# Nanobody design against a Ligilactobacillus equi bacteriocin immunity protein

The starting design is a nanobody (VHH) that lies across a largely helical face of a bacteriocin immunity protein from Ligilactobacillus equi. All structures and effects described here come from computational prediction of the interface, not from measurement.

Target sequence: MKHEERLAELNNKLGAFYEALDNETAQALVREAYYQINQGSPQANYHAIPQAMQELKRGLGTLSMRRANYLTGQSALLWRELEPYTRQSFLQNIGLARGYFG

Starting design: QVQLQESGGGLVQAGGSLRLSCAASGSISKISYMGWYRQAPGKQRELVAHSFSGGFEVYADSVKGRFTISRDNAKNTVYLQMNSLKPEDTAVYYCNAQIKTSSGRYYLYWGQGTQVTVSS

Co-folded model of the target and the binder:
Amino acid sequence: MKHEERLAELNNKLGAFYEALDNETAQALVREAYYQINQGSPQANYHAIPQAMQELKRGLGTLSMRRANYLTGQSALLWRELEPYTRQSFLQNIGLARGYFG
Amino acid sequence: QVQLQESGGGLVQAGGSLRLSCAASGSISKISYMGWYRQAPGKQRELVAHSFSGGFEVYADSVKGRFTISRDNAKNTVYLQMNSLKPEDTAVYYCNAQIKTSSGRYYLYWGQGTQVTVSS
Repeated sequence: MKHEERLAELNNKLGAFYEALDNETAQALVREAYYQINQGSPQANYHAIPQAMQELKRGLGTLSMRRANYLTGQSALLWRELEPYTRQSFLQNIGLARGYFG
Repeated sequence: QVQLQESGGGLVQAGGSLRLSCAASGSISKISYMGWYRQAPGKQRELVAHSFSGGFEVYADSVKGRFTISRDNAKNTVYLQMNSLKPEDTAVYYCNAQIKTSSGRYYLYWGQGTQVTVSS
């Protein structure tokens, strides 16, 4: 899959996730992740994916520790589609986690 | 097969306003998002604003409160209302969209750019 096509799919999933959330803090985290992977050149955007998604996961994890279920129904399903972007093995398979195996 | 056409750029005095438009035409099945990037001389292209079909909007911090993105989904057109313009807003502004064509795949499209020059 081309880098541009994968970024397009990720952007669409982030947008759908944002719209499915009813928690403003979670929505702000999604907006920030989207900004980070779209703020620059296409090459820089693709390479921003690991850090942006890790920061999103960390922020959502912190929110989850403080509040009962902000992920419900559709938003939970959409998070399942996004969560692989936070894992080293998946990132390696799409060319983003090289040199960091340890 | 898909083209983006920008309009509305020009020369304006600081504190002034401009409205940019970008229309998508061709074999369009669905537009996921449309928006604007800009590139000043000697700098990298940067995101200004994106608008999703569902209304989710993202702005660069440097333009929040001054620029407003909007879209007309029936016309496949995005607009950028730029108020309180500053000399640092001077750049070529590029329309950008991710568009699903009749092939069923999304592609990234760019316009040719429109110059915005803000004099002090």

Numbering is sequential along each chain and follows no antibody scheme.

The binder's CDR2 residues His50, Phe52, Phe56 and Val58 surround target Tyr34. Framework Tyr37 and Leu47 meet the target loop at Asn38 and Gln39. In CDR1, Ser32 and Tyr33 hydrogen-bond to target Asn12 and Asn11, respectively. In CDR3, Gln98 rests against target Ala8, and Arg105 forms a salt bridge with target Glu5.

## Step 1

Tyr33→Phe + Phe52→Leu + Phe56→Tyr comes out far behind the starting design in the prediction. The changes remove a hydroxyl near target Asn11, shrink one side chain on target Tyr34 and add a hydroxyl to another. No reliable binding pose emerges, so contacts cannot show which matters.

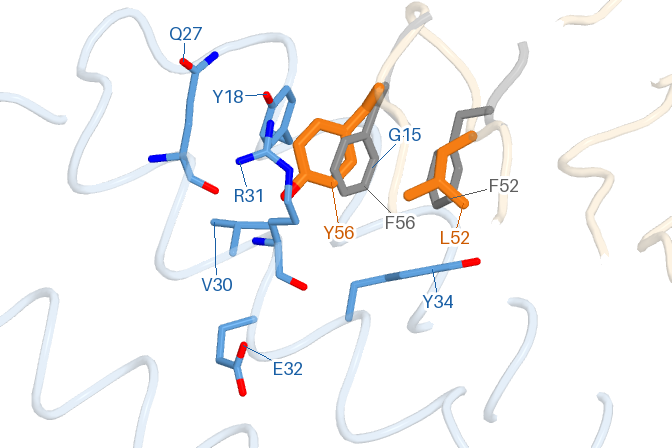
Phe56→Tyr and Phe52→Leu, overlaid on the earlier pose near target Gly15, Tyr18, Arg31 and Tyr34, with old side chains gray, new ones orange and target residues blue. These views use one predicted model apiece and draw its polar contacts as dashes; the text goes by what most predictions agree on, which may be fewer bonds.

## Step 2

Gly54→Asn + Val58→Ile + Arg105→Asn is a much poorer predicted binder. Gly54, whose backbone bonded to target Glu19, gains a side chain, position 58 grows against target Tyr34 and Tyr35, and the charge facing target Glu5 disappears. Its placement is too uncertain to interpret.

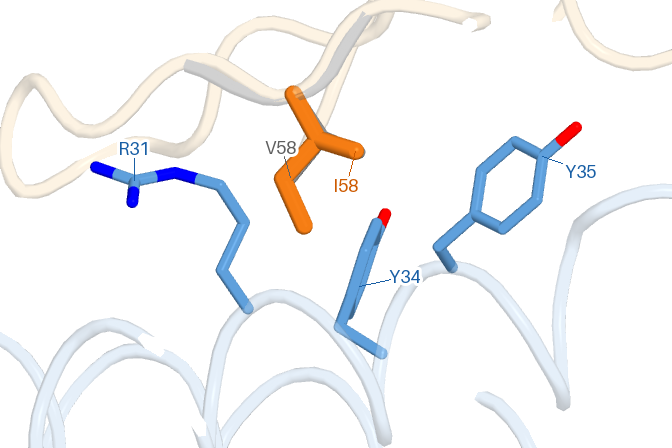
Val58→Ile, overlaid on the earlier pose beside target Arg31, Tyr34 and Tyr35.

## Step 3

With Ser32→Tyr + Gly54→Arg + Arg105→Tyr, predicted affinity is far lower. Bulky side chains replace small residues facing target Asn12 and Glu19, and position 105 loses its charge. Crowding is plausible, but there is no dependable pose to confirm it.

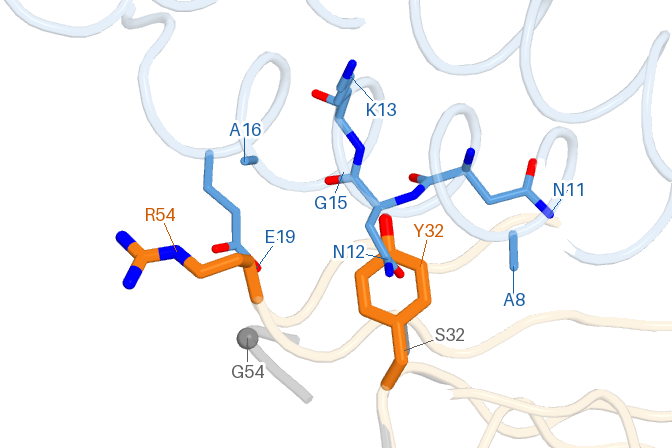
Ser32→Tyr and Gly54→Arg, overlaid on the earlier pose near target Asn12, Gly15 and Glu19.

## Step 4

Ser32→Asp + Phe52→Leu + Gln98→Asp scores far below the starting design, and its pose is unresolved. Besides trimming position 52, it puts two carboxylates where the binder met target Asn12 and Ala8. That helix also carries Glu4, Glu5 and Glu9, so repulsion may contribute.

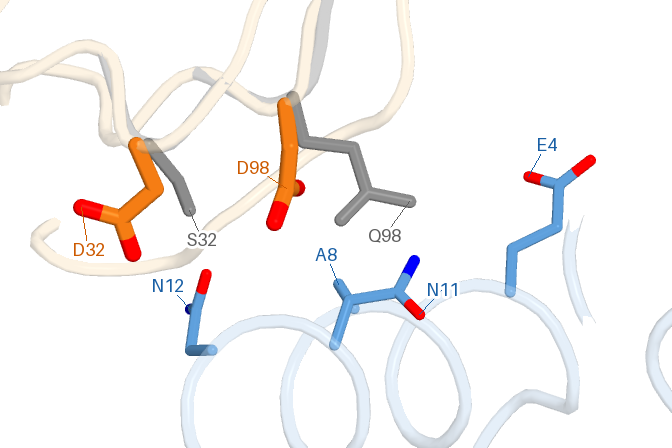
Gln98→Asp and Ser32→Asp, overlaid on the earlier pose near target Glu4, Ala8, Asn11 and Asn12.

## Step 5

Ser32→Ala + Tyr33→Phe + Tyr106→Leu comes out behind in the prediction. Removing the CDR1 hydroxyls costs the hydrogen bonds to target Asn12 and Asn11, though Phe33 still leans on Asn11. CDR3 position 106 makes little contact either way, and Arg105 loses its salt bridge to target Glu5. These uncompensated losses may explain the drop. The starting design remains the working design.

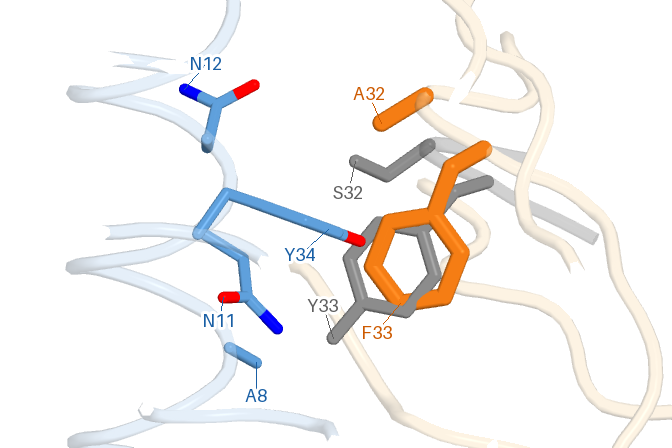
Tyr33→Phe and Ser32→Ala beside target Ala8, Asn11, Asn12 and Tyr34.

## Step 6

Phe56→Met is a better predicted binder and becomes the working design. Methionine keeps the ring's contacts with target Tyr18, Arg31 and Tyr34, giving up Gly15. Elsewhere, Gln98 gains a hydrogen bond to target Asn12 and CDR3 Leu108 reaches target Glu4, while Tyr33 and His50 lose some packing and Gly54 loses its bond to target Glu19. A flexible hydrophobic chain may fit this site more easily than a rigid ring.

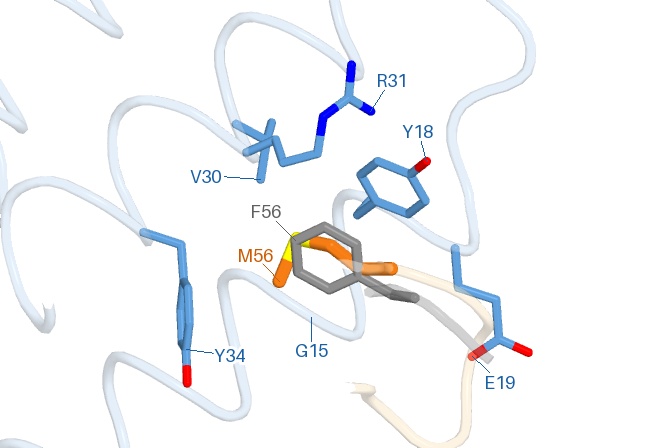
Phe56→Met among target Tyr18, Val30, Arg31 and Tyr34.

## Step 7

Predicted affinity falls steeply with Gly55→Met + Gln98→Pro + Arg105→Phe, and no trustworthy pose remains. CDR2 Gly55 only grazed target Tyr18. Proline cannot reproduce Gln98's hydrogen bonds to target Asn12 and the Ala8 backbone, nor can phenylalanine form a salt bridge with target Glu5.

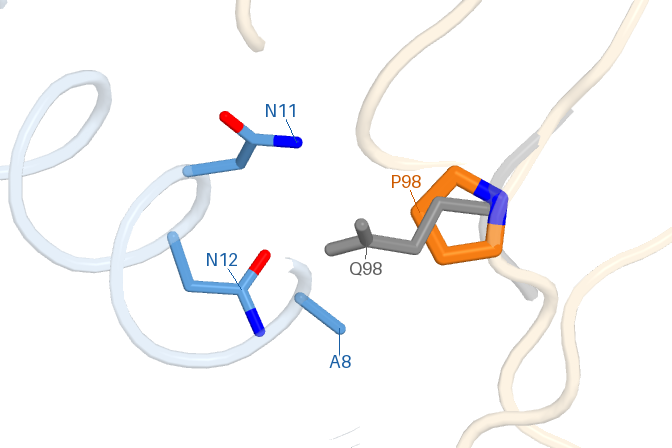
Gln98→Pro, overlaid on the earlier pose near target Ala8, Asn11 and Asn12.

## Step 8

Ser32→Gly + Phe52→Leu + Glu57→Ile scores above the working design and replaces it. Gly32 gives up the hydrogen bond to target Asn12. Leu52 keeps target Tyr34 but releases Asn11 and Gly15, and CDR2 position 57 only brushes target Arg31 before and after. His50 regains packing on target Asn38, and the Met56 backbone bonds to target Glu19.

The changed residues themselves lose contacts, so the gain has no simple explanation. Leu52 is evidently tolerated here, despite its presence in steps 1 and 4.

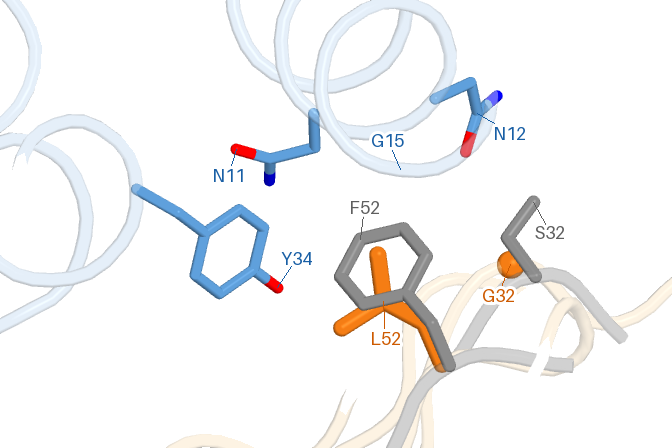
Phe52→Leu and Ser32→Gly near target Asn11, Asn12, Gly15 and Tyr34.

## Step 9

His50→Tyr + Leu52→Ile + Tyr107→Lys falls far behind in the prediction, with no credible pose. His50 hydrogen-bonded to target Tyr34 and packed against Tyr34 and Asn38. A larger ring there, beside a β-branched residue at 52, may fit poorly. CDR3 Tyr107 had scarcely reached target Glu4.

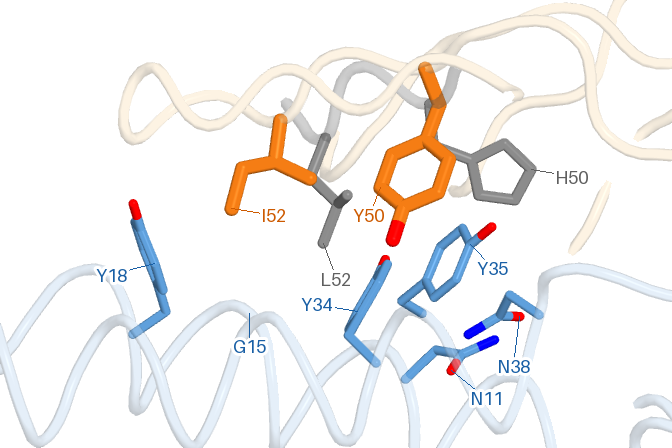
His50→Tyr and Leu52→Ile near target Tyr34, Tyr35 and Asn38.

## Step 10

Met56→Phe + Val58→Ile + Gln98→His gives a much poorer predicted binder. Positions 56 and 58 both lose target Arg31, and the backbone bond from 56 to target Glu19 goes. His98 keeps a hydrogen bond to target Asn12 and reaches Glu9, but drops the bond to Asn11. Although Tyr33 packs more, Leu47, His50 and Arg105 all lose contacts. Restoring phenylalanine may contribute, consistent with step 6.

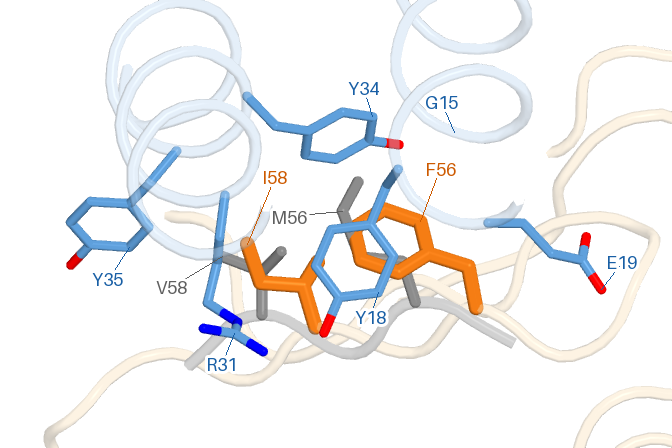
Met56→Phe and Val58→Ile near target Tyr18, Arg31, Tyr34 and Tyr35.

## Step 11

Tyr33→Met + Tyr107→Lys + Leu108→Ser comes out ahead in the prediction and is carried forward. Tyr33 had only marginal contacts by now, whereas Met33 makes a backbone hydrogen bond to target Asn12. Lys107 packs against target Glu5. Position 108 still packs on target Glu4, but now bonds to it through serine's side chain instead of the backbone.

Framework Trp110 also bonds to target Glu4, and Tyr37 and Met56 add packing on target Asn38 and Val30. These gains apparently outweigh losing Arg105's salt bridge and Met56's bond to target Glu19. A cation and a hydroxyl suit this acidic patch, though no change is tested alone.

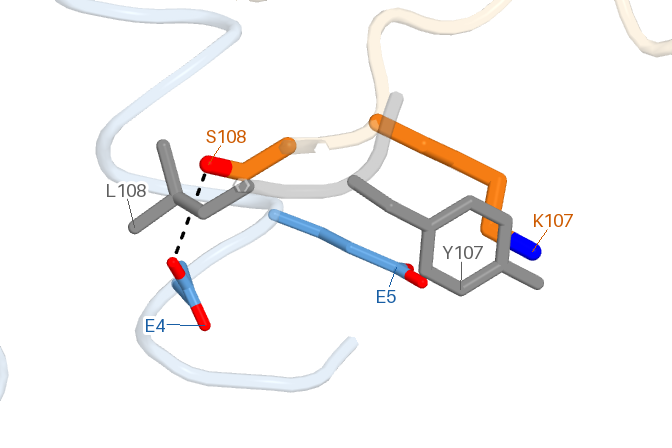
Leu108→Ser and Tyr107→Lys beside target Glu4 and Glu5.

## Step 12

Gly54→Asn + Arg105→Phe + Tyr106→Gly scores far below the working design. Asn54 gains packing on target Gly15 and Glu19, and position 105 stays against target Met1. Tyr106, however, had come to cover target Ala8, Glu9 and Asn12, with a backbone bond to Glu9, and glycine keeps almost none of this. Lys107, Ser108 and Tyr37 also lose packing, suggesting that the ring helps seat CDR3.

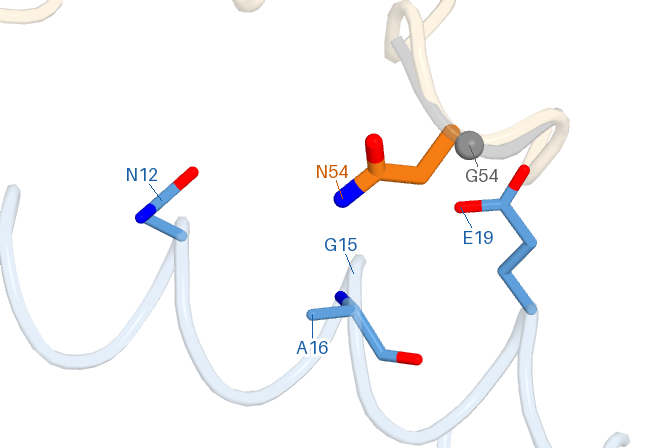
Gly54→Asn near target Asn12, Gly15, Ala16 and Glu19.

## Step 13

For Leu52→Asn + Gln98→Leu + Ser108→Gln, predicted affinity is much lower. Asn52 trades packing on target Tyr34 for a bond to the Gly15 backbone. Leu98 fills glutamine's place but cannot hydrogen-bond to target Asn11 and Asn12. Gln108 keeps the bond to target Glu4 without the packing. Met33 reaches target Tyr34, but Tyr37, Met56 and Val58 lose contacts. Polarity seems mismatched at both 52 and 98.

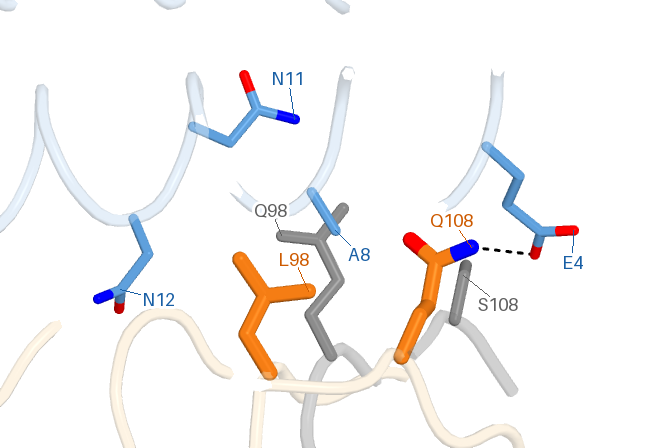
Gln98→Leu and Ser108→Gln near target Glu4, Ala8, Asn11 and Asn12.

## Step 14

Leu52→Asp alone puts the design far behind in the prediction. Aspartate hardly reaches target Tyr34, where leucine packed. Met33 picks up that ring, but Tyr37 and Val58 lose packing on target Asn38 and Arg31. The site probably needs hydrophobic bulk and has no partner for a negative charge.

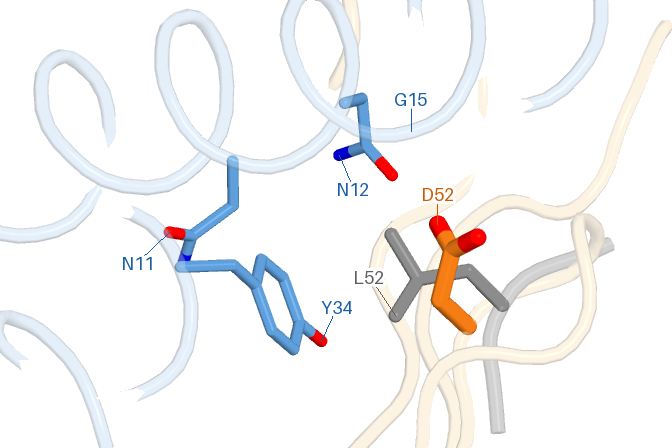
Leu52→Asp near target Asn11, Asn12, Gly15 and Tyr34.

## Step 15

Tyr106→Val + Lys107→Ser + Ser108→Lys is a far poorer predicted binder. It replaces the ring lying on target Ala8, Glu9 and Asn12, the lysine on Glu5 and the hydroxyl bonded to Glu4. Net charge is unchanged, so side-chain fit may matter, but the pose is too uncertain to tell.

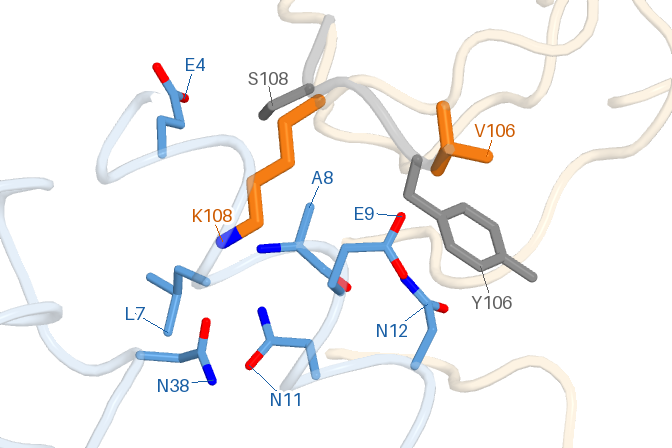
Tyr106→Val and Ser108→Lys, overlaid on the earlier pose near target Glu4, Ala8, Glu9 and Asn12.

## Step 16

Met33→Phe + Gly54→Ser + Val58→Arg scores far below the working design. Ser54 gains contacts with target Gly15 and Glu19, but Phe33 loses the backbone bond to target Asn12. Arg58 keeps only target Tyr35, losing Arg31 and Tyr34, perhaps through its length or repulsion from Arg31. The binder shifts, breaking the hydrogen bonds from Tyr37 and Leu47 to the target backbone at Asn38 and Gln39.

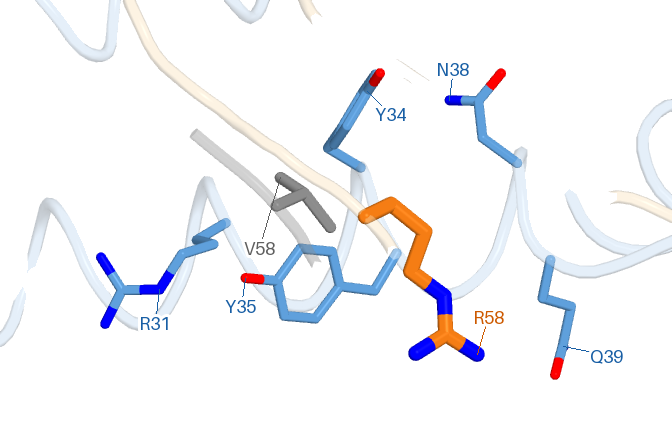
Val58→Arg near target Arg31, Tyr34, Tyr35, Asn38 and Gln39.

## The final design

The best design is the one from step 11, a far better predicted binder than the start, with a confidently modelled interface. It carries Ser32→Gly + Tyr33→Met + Phe52→Leu + Phe56→Met + Glu57→Ile + Tyr107→Lys + Leu108→Ser.

Final sequence: QVQLQESGGGLVQAGGSLRLSCAASGSISKIGMMGWYRQAPGKQRELVAHSLSGGMIVYADSVKGRFTISRDNAKNTVYLQMNSLKPEDTAVYYCNAQIKTSSGRYKSYWGQGTQVTVSS

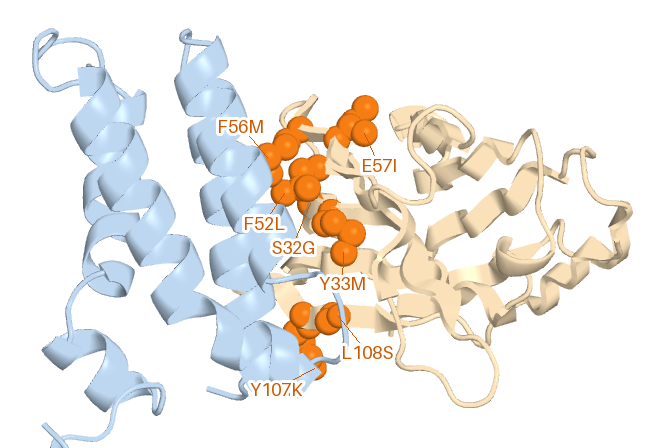
The final complex, with the target pale blue, the binder pale orange and side chains that differ from the start as orange spheres.

## What the target wants

Around target Tyr34, the predictions favor medium-sized hydrophobic side chains at binder positions 52, 56 and 58 (leucine, methionine and valine), with His50 supplying a hydrogen bond. Framework Tyr37 and Leu47 hold the target's Asn38–Gln39 loop.

Along the target's first helix, they favor Gln98 bonding to Asn11 and Asn12, the Met33 backbone bonding to Asn12, and Tyr106 covering Ala8 and Glu9. Lys107, Ser108 and Trp110 meet target Glu4 and Glu5, while Arg105's original salt bridge appears dispensable.

Single changes argue against aspartate at binder position 52 and for methionine over phenylalanine at 56. More tentatively, since the evidence comes from combined changes, the predictions disfavor replacing Gly54, His50, Val58, Gln98 or Arg105, or shrinking Tyr106.